Fitting an antibody to a DUF1918 protein

The target is a DUF1918 domain-containing protein from Actinomycetes: MNAHRGDEILLQPPGAGHPVRDGEVIGVDDPDGFPPYLVRWSDGRTTLLYPGPDAQVKHLHGCGSPPDPTQD

The starting binder is an antibody Fv, numbered sequentially along each chain: VH: QVQLQQPGAELVKPGASVKMSCKASGYTFTDHALTWVKQRPGQGLEWIGDIVTIDGITNYNEKFKSKATLTVDTSSSTAYMQLRSLTSEDSAVYYCAREGPSYGGESVGLDYWGQGTSVTVSS VL: DIVLTQSPVSLAVSLGQRATISCRASESADKYGYYTLYWYQQKPGQAPKLLIYRASNLASGIPARFSGSGSRTDFTLTIHPVEADDVATYYCQQLYSITITFGGGTKLEIK

Backbone model:
Amino acid sequence: MNAHRGDEILLQPPGAGHPVRDGEVIGVDDPDGFPPYLVRWSDGRTTLLYPGPDAQVKHLHGCGSPPDPTQD
Amino acid sequence: QVQLQQPGAELVKPGASVKMSCKASGYTFTDHALTWVKQRPGQGLEWIGDIVTIDGITNYNEKFKSKATLTVDTSSSTAYMQLRSLTSEDSAVYYCAREGPSYGGESVGLDYWGQGTSVTVSS
Amino acid sequence: DIVLTQSPVSLAVSLGQRATISCRASESADKYGYYTLYWYQQKPGQAPKLLIYRASNLASGIPARFSGSGSRTDFTLTIHPVEADDVATYYCQQLYSITITFGGGTKLEIK
């Protein structure tokens, strides 16, 4: 899993049809974006997250999402 | 070796303010929020509020919004709580505690605590 | 507002027997499919210590004679066998959105 400050974390527990929690990465110590992540959750709490299989990253760049290598 | 060091006692007069410290060591200070808890003699635990140490964002128990101010100094790995307009009701032990990590979305809770600062408000 | 109701307020248990402490939450403690219920031990004159996180997981260094169980609004801390070192007050705690709430505490004594 790879994330940077400004990315969104979505949590979807096993058996849930939709993400049940979301937050913004506000800190990452690893320059390559490896966990853990300091996450500000939309409910107002901030925690240091060691992501599990329920976690997904959404890269919230406008048009600046990382290029898909297949498009070059 | 996570430690949260608090001064043992503060003796203060009614109407005054007190600012107490919580010095963290043994971990990356900006990775964890710090929570403050009140305990009056012979009574239970009461949440005051917490502070996100990387950016100073706070959450307060409504009961304490006019009483307590939480701040941090990241250069010294120290959190502070100031209590204002002290009365005898403020005589208590005040703990700081670290908010532990979350694993797969589930938080560990308050995994390390300071030994508390005993505030005595006396006339 | 969240209310955590602990029962009993106090209990006395013989060494080697089972102590059972109950915590009832006014709002579900497994919000979003995650547990938000915790247990703390506070010995006289000491800071609280985390015992159980996420309802049933032992914190680091906590002996296996402590266990947590329950779901949604009804939770139990069990100590078996009770030892003299277990004389303390036990608090449940819930995290609900930004709010942290503690139960009123349960004092365990040896009879």

The site is a stretch of target strands, including Leu38, Arg40 and Arg45 through Leu49, bordered by loops that carry Pro19, Asp29, Asp43 and Tyr50. The antibody meets it with all three heavy-chain CDR loops and the light-chain CDR-L1 and CDR-L3. Every structure here, and every gain, loss or tie, is a computational estimate rather than a measurement. Each mutant is compared with the reference, the best design so far.

What happens when heavy-chain valine 52 goes to isoleucine and serine 102 to tyrosine? The mutant ranks far lower, with no reliable binding pose. In the reference, Val52 in CDR-H2 rests against the target's Thr46. Ser102 in CDR-H3 hydrogen-bonds to target Thr47 and pairs its backbone with Leu48 and Tyr50. A large ring may not fit so close to the target's backbone, though either replacement could be responsible.

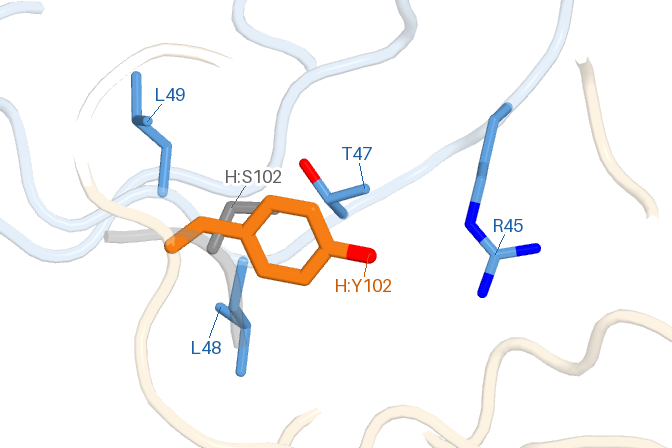
Heavy-chain serine 102 to tyrosine near Thr47, Leu48 and Leu49, with the old side chain gray, the new one orange and the target blue. In every panel, a dashed line is a polar contact in that particular model; the text follows the consensus of the predictions, so the two can differ.

How about heavy-chain aspartate 50 to isoleucine, with light-chain serine 97 to threonine and isoleucine 100 to methionine? This is predicted to be severely damaging, and the pose becomes uncertain. Asp50 in CDR-H2 forms a salt bridge with the target's Arg45, which the two CDR-L3 residues only graze. Putting a hydrocarbon beside that positive charge is a plausible cost.

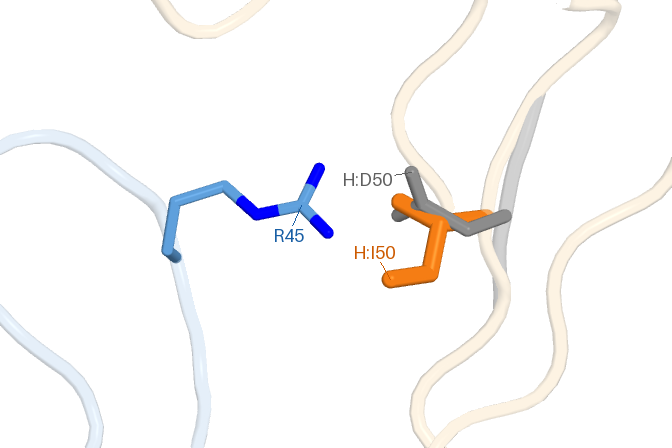
Heavy-chain aspartate 50 to isoleucine beside target Arg45, laid onto the reference pose.

What do light-chain leucine 95 to proline and isoleucine 98 to leucine do in CDR-L3? The modelled interaction gets much weaker, leaving no dependable pose. Both original residues lie against the target's Arg45, and Ile98 also contacts Gly44 and hydrogen-bonds to Arg45 through its backbone. Proline at 95 might distort this loop.

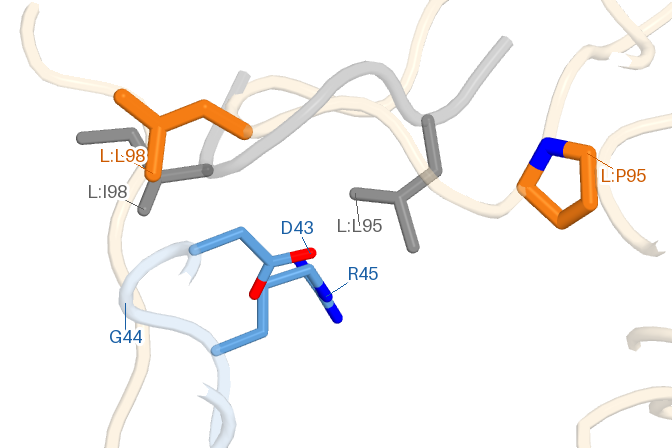
Light-chain leucine 95 to proline and isoleucine 98 to leucine, with target Asp43, Gly44 and Arg45.

What follows from heavy-chain proline 101 to isoleucine, plus light-chain tyrosine 32 to phenylalanine and tyrosine 34 to serine? The mutant is far inferior by the score and cannot be placed with confidence. Pro101 normally leans on the target's Tyr50. In CDR-L1, Tyr32 contacts target Val20, while Tyr34 covers Pro13 and hydrogen-bonds to Asp54. Serine is probably too short to do both jobs, and losing the proline may loosen CDR-H3.

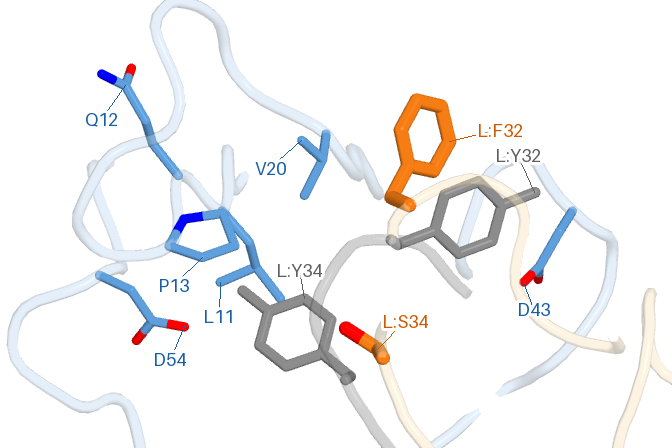
Light-chain tyrosine 32 to phenylalanine and tyrosine 34 to serine, laid onto the reference pose near target Pro13, Val20 and Asp54.

And heavy-chain aspartate 55 to tyrosine, with light-chain tyrosine 34 and serine 97 both to phenylalanine? These are expected to reduce affinity sharply, and no clear pose emerges. Tyrosine lacks the charge that pairs Asp55 in CDR-H2 with the target's Arg40, and Phe34 lacks the hydroxyl for target Asp54. Either loss could matter, as could the bulk at 97.

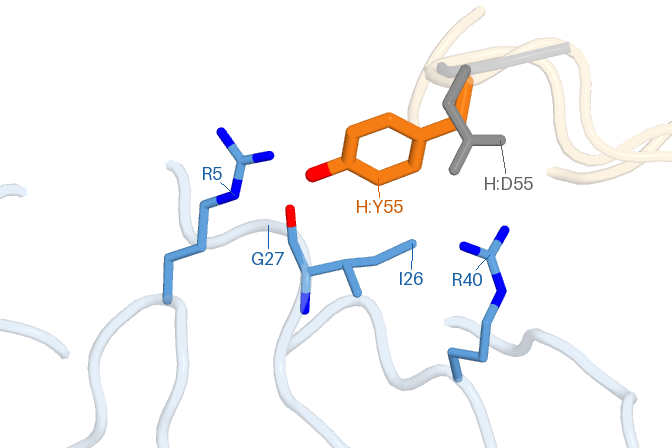
Heavy-chain aspartate 55 to tyrosine, laid onto the reference pose near target Ile26 and Arg40.

How does the heavy chain take valine 52 to proline, isoleucine 54 to proline and proline 101 to leucine? It ranks much lower, without a trustworthy pose. The original residues sit against the target's Thr46, Leu38 and Tyr50, respectively. Because proline restricts the backbone, these replacements could reshape both CDR-H2 and CDR-H3.

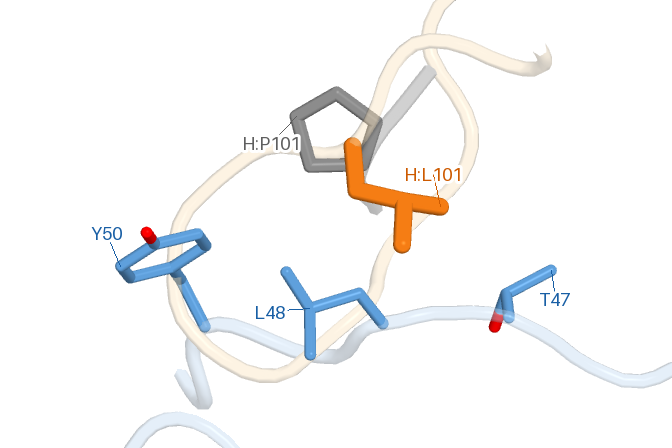
Heavy-chain proline 101 to leucine, laid onto the reference pose beside target Thr47, Leu48 and Tyr50.

What if heavy-chain aspartate 55 to tyrosine comes with isoleucine 57 to proline? The pair is predicted to be highly damaging, and the pose is unresolved. Ile57 only brushes the target's Arg40, so the likelier costs are the missing Asp55 charge or a proline straining CDR-H2.

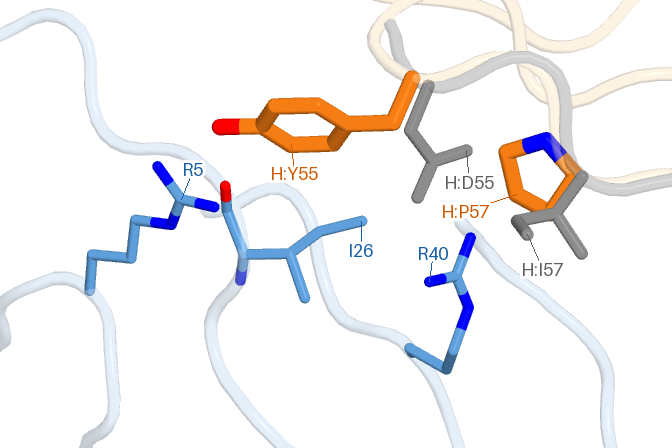
Heavy-chain aspartate 55 to tyrosine and isoleucine 57 to proline, laid onto the reference pose near target Arg40.

Where do heavy-chain histidine 32 to glutamate and aspartate 55 to asparagine lead? The modelled interaction becomes far weaker, with no settled pose. Asparagine keeps aspartate's shape but cannot form a salt bridge with the target's Arg40. Meanwhile, glutamate puts a charge where His32 in CDR-H1 lies on the hydrophobic target Leu48, so the causes cannot be separated.

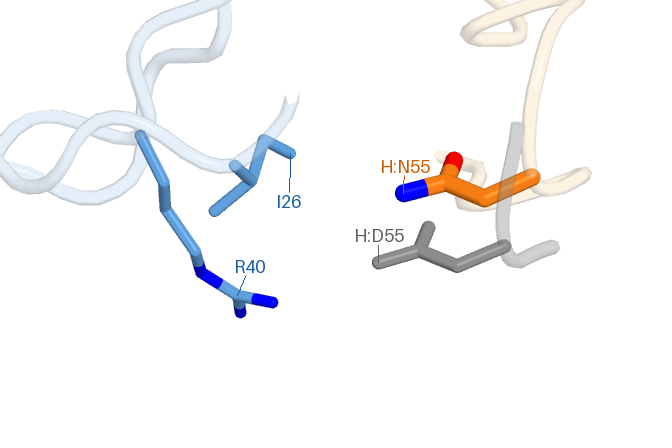
Heavy-chain aspartate 55 to asparagine, with target Ile26 and Arg40.

What about heavy-chain aspartate 55 to glutamate and serine 102 to asparagine, with light-chain isoleucine 98 to phenylalanine? This mutant ranks far lower and has no convincing pose, so the starting design remains the reference. Glutamate keeps the charge facing the target's Arg40 but reaches farther. The other replacements add bulk beside target Thr47 and Arg45, making crowding a possible explanation.

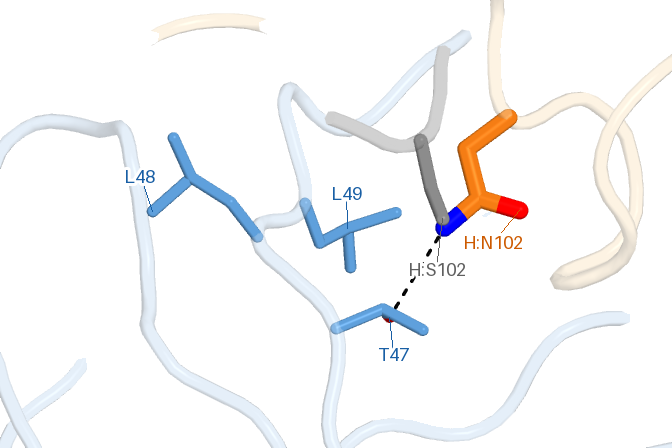
Heavy-chain serine 102 to asparagine, with target Thr47, Leu48 and Leu49.

How do light-chain tyrosine 32 to phenylalanine and isoleucine 98 to proline fare? They are predicted to be advantageous, and the mutant becomes the reference. Phe32 keeps the contact with target Val20 and adds Pro19 and Arg21, while Pro98 preserves the contacts with Gly44 and Arg45. Nearby, light-chain Gly33 gains a backbone hydrogen bond to target His18, and Ser97 gains a hydrogen bond to Asp43. Both light-chain loops seem to sit more closely, although neither replacement can take the credit alone.

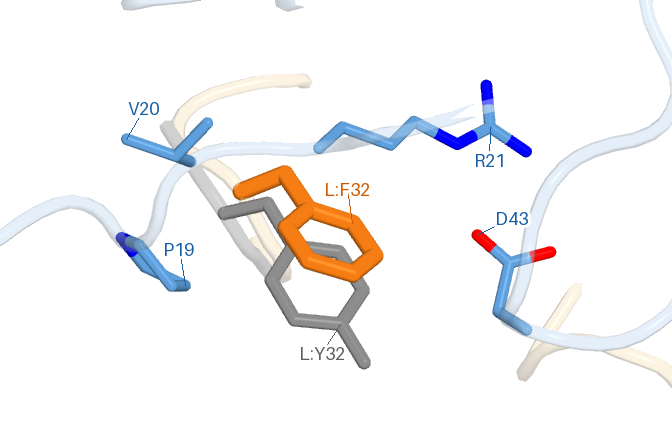
Light-chain tyrosine 32 to phenylalanine, with target Pro19, Val20, Arg21 and Asp43.

What comes of heavy-chain threonine 28 to lysine and isoleucine 54 to tyrosine, with light-chain phenylalanine 32 back to tyrosine? The mutant is superior by the score, and all three replacements carry forward. Thr28 in CDR-H1 hardly reaches the target's Asp29, but the longer, positive lysine forms a salt bridge with it. Tyr54 keeps its packing on target Ile26 and Leu38 and adds a hydrogen bond to the Ile26 backbone, while the restored Tyr32 hydroxyl bonds to target Asp43. These gains apparently outweigh the loss of heavy-chain His32's contact with Leu48 and light-chain Ser97's bond to the Asp43 backbone.

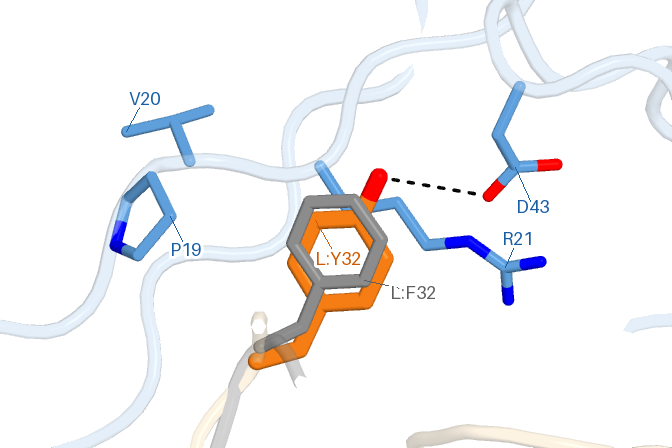
Light-chain phenylalanine 32 to tyrosine, with target Pro19, Val20, Arg21 and Asp43.

On this reference, what do heavy-chain aspartate 55 to tyrosine and glycine 104 to asparagine do? They are expected to reduce affinity and are not kept. Tyr55 trades the salt bridge with target Arg40 for packing on Gly27, Leu38 and Leu48. Asn104 in CDR-H3 retains the backbone bond to target Tyr50 and adds a hydrogen bond to Gly52, but heavy-chain Lys28 loses its salt bridge with Asp29. The new contacts seem not to repay the lost charge pairs.

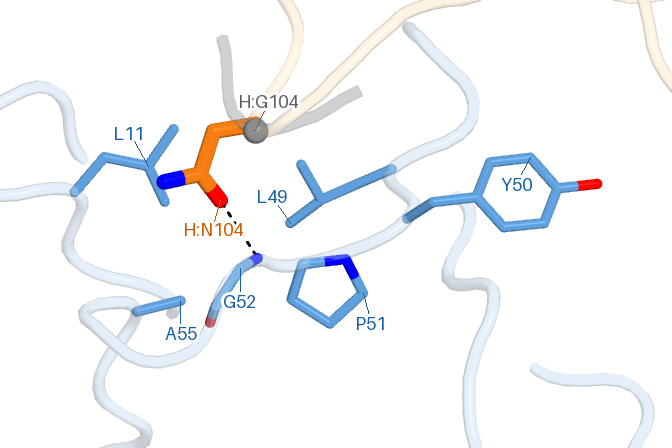
Heavy-chain glycine 104 to asparagine, with target Leu49, Tyr50, Pro51 and Gly52.

What happens with heavy-chain aspartate 31 to leucine and tyrosine 54 back to isoleucine, plus light-chain proline 98 to threonine? The modelled interaction gets stronger, making this the new reference. Asp31 in CDR-H1 sits on the target's Leu48, close to the like-charged Asp29. Leucine keeps the packing without the repulsion, a plausible source of the gain. Ile54 and Thr98 also keep their packing, though they give up hydrogen bonds to target Ile26 and Arg45, respectively.

Other heavy-chain contacts shift too. His32 returns to target Leu48, Gly105 bonds to Arg21 through its backbone, and Glu106 gains a salt bridge with Arg45 as Asp50 loses one. Ser102 also loses its bond to target Thr47, so neither that bond nor the Asp50 bridge appears indispensable.

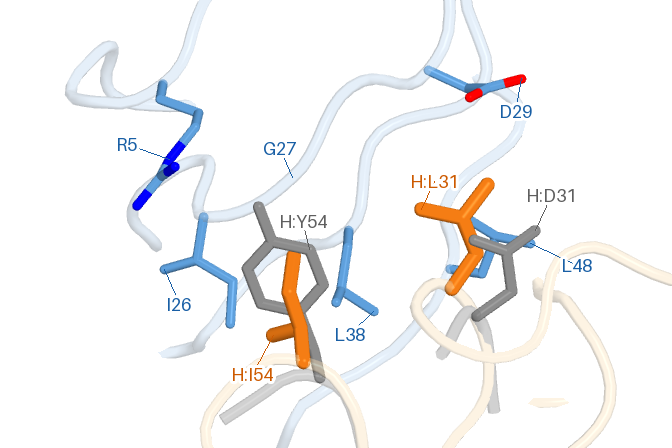
Heavy-chain aspartate 31 to leucine and tyrosine 54 to isoleucine, with target Ile26, Asp29, Leu38 and Leu48.

How do heavy-chain threonine 30 to glutamate, serine 102 to threonine and tyrosine 103 to phenylalanine compare? The mutant ranks lower, so the reference stands. Position 30 in CDR-H1 still only skims the target's Leu38. Thr102 keeps the backbone pairing and adds packing on target Leu49, and Phe103, like the tyrosine, lies against Tyr50. These contacts do not explain the decline.

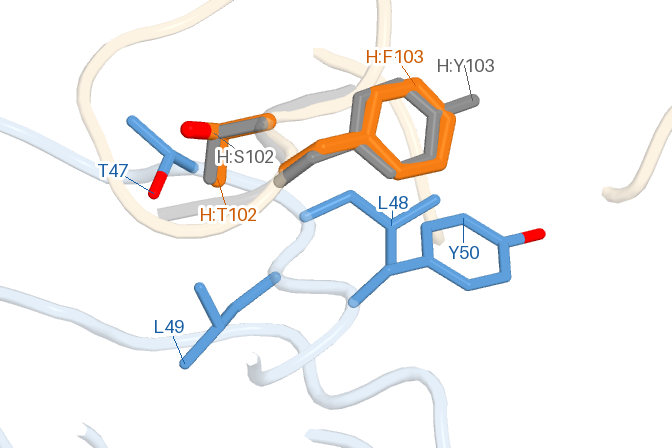
Heavy-chain serine 102 to threonine and tyrosine 103 to phenylalanine, with target Thr47 through Tyr50.

What about heavy-chain glycine 104 to valine and serine 107 to glutamine, with light-chain tyrosine 34 to leucine? They are predicted to be strongly damaging and are dropped. The two CDR-H3 positions make only glancing contact before and after. Leu34 reaches the target's Pro14, whereas Tyr34 in this reference just grazes Arg21. However, light-chain Lys31 loses target Pro19, and Tyr32 loses its packing on Asp43 while gaining Pro13. A displaced CDR-L1 may contribute, as may a stiffer CDR-H3.

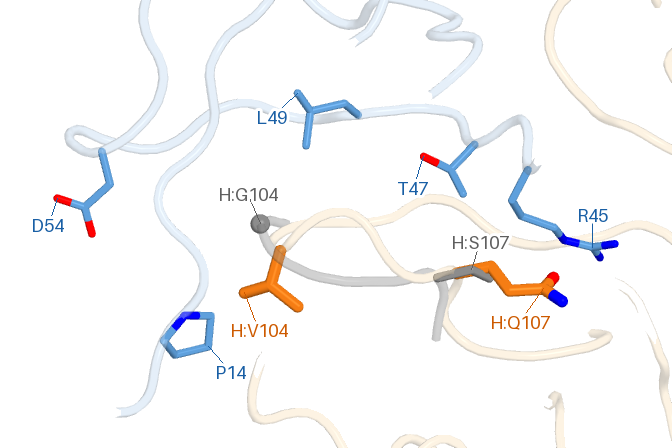
Heavy-chain glycine 104 to valine and serine 107 to glutamine, with target Arg45, Thr47, Leu49 and Asp54.

The best design overall is therefore the current reference, which ranks far higher than the start and has a confidently predicted interface. Its net replacements are heavy-chain threonine 28 to lysine and aspartate 31 to leucine, and light-chain isoleucine 98 to threonine.

Its sequence is: VH: QVQLQQPGAELVKPGASVKMSCKASGYKFTLHALTWVKQRPGQGLEWIGDIVTIDGITNYNEKFKSKATLTVDTSSSTAYMQLRSLTSEDSAVYYCAREGPSYGGESVGLDYWGQGTSVTVSS VL: DIVLTQSPVSLAVSLGQRATISCRASESADKYGYYTLYWYQQKPGQAPKLLIYRASNLASGIPARFSGSGSRTDFTLTIHPVEADDVATYYCQQLYSTTITFGGGTKLEIK

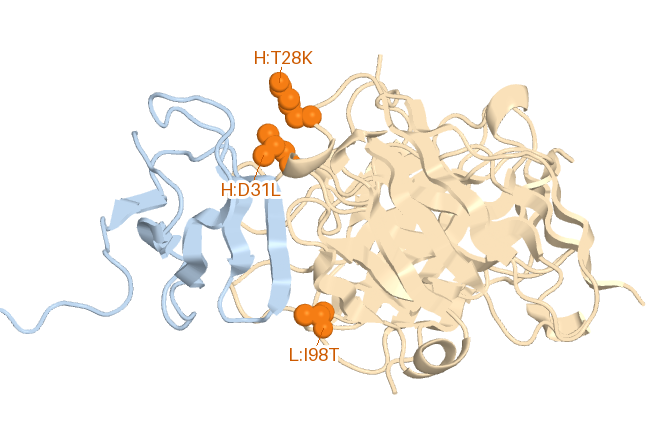
The final complex, with the target pale blue, the binder pale orange and side chains that differ from the start as orange spheres.

For this target, the predictions favor matched charges around a hydrophobic patch. On the heavy chain, that means Asp55 facing target Arg40, Glu99 and Glu106 facing Arg45, and Lys28 facing Asp29. Heavy-chain Leu31 and His32 cover target Leu48, Val52 meets Thr46, and Ile54 covers Ile26 and Leu38. In CDR-H3, a small Ser102 pairs its backbone with the target, while Pro101 and Tyr103 rest on Tyr50.

On the light chain, the predictions favor an aromatic residue at 32 against target Pro19 and Arg21, with tyrosine also able to bond to Asp43. They favor Leu95 and a compact residue at 98 against Arg45. They argue against negative charge near target Asp29 and prolines in CDR-H2. Every mutant replacing heavy-chain Asp55, Pro101, Ser102 or Gly104, or light-chain Tyr34, ranks lower, so those are best left alone, although each is only ever changed alongside other residues.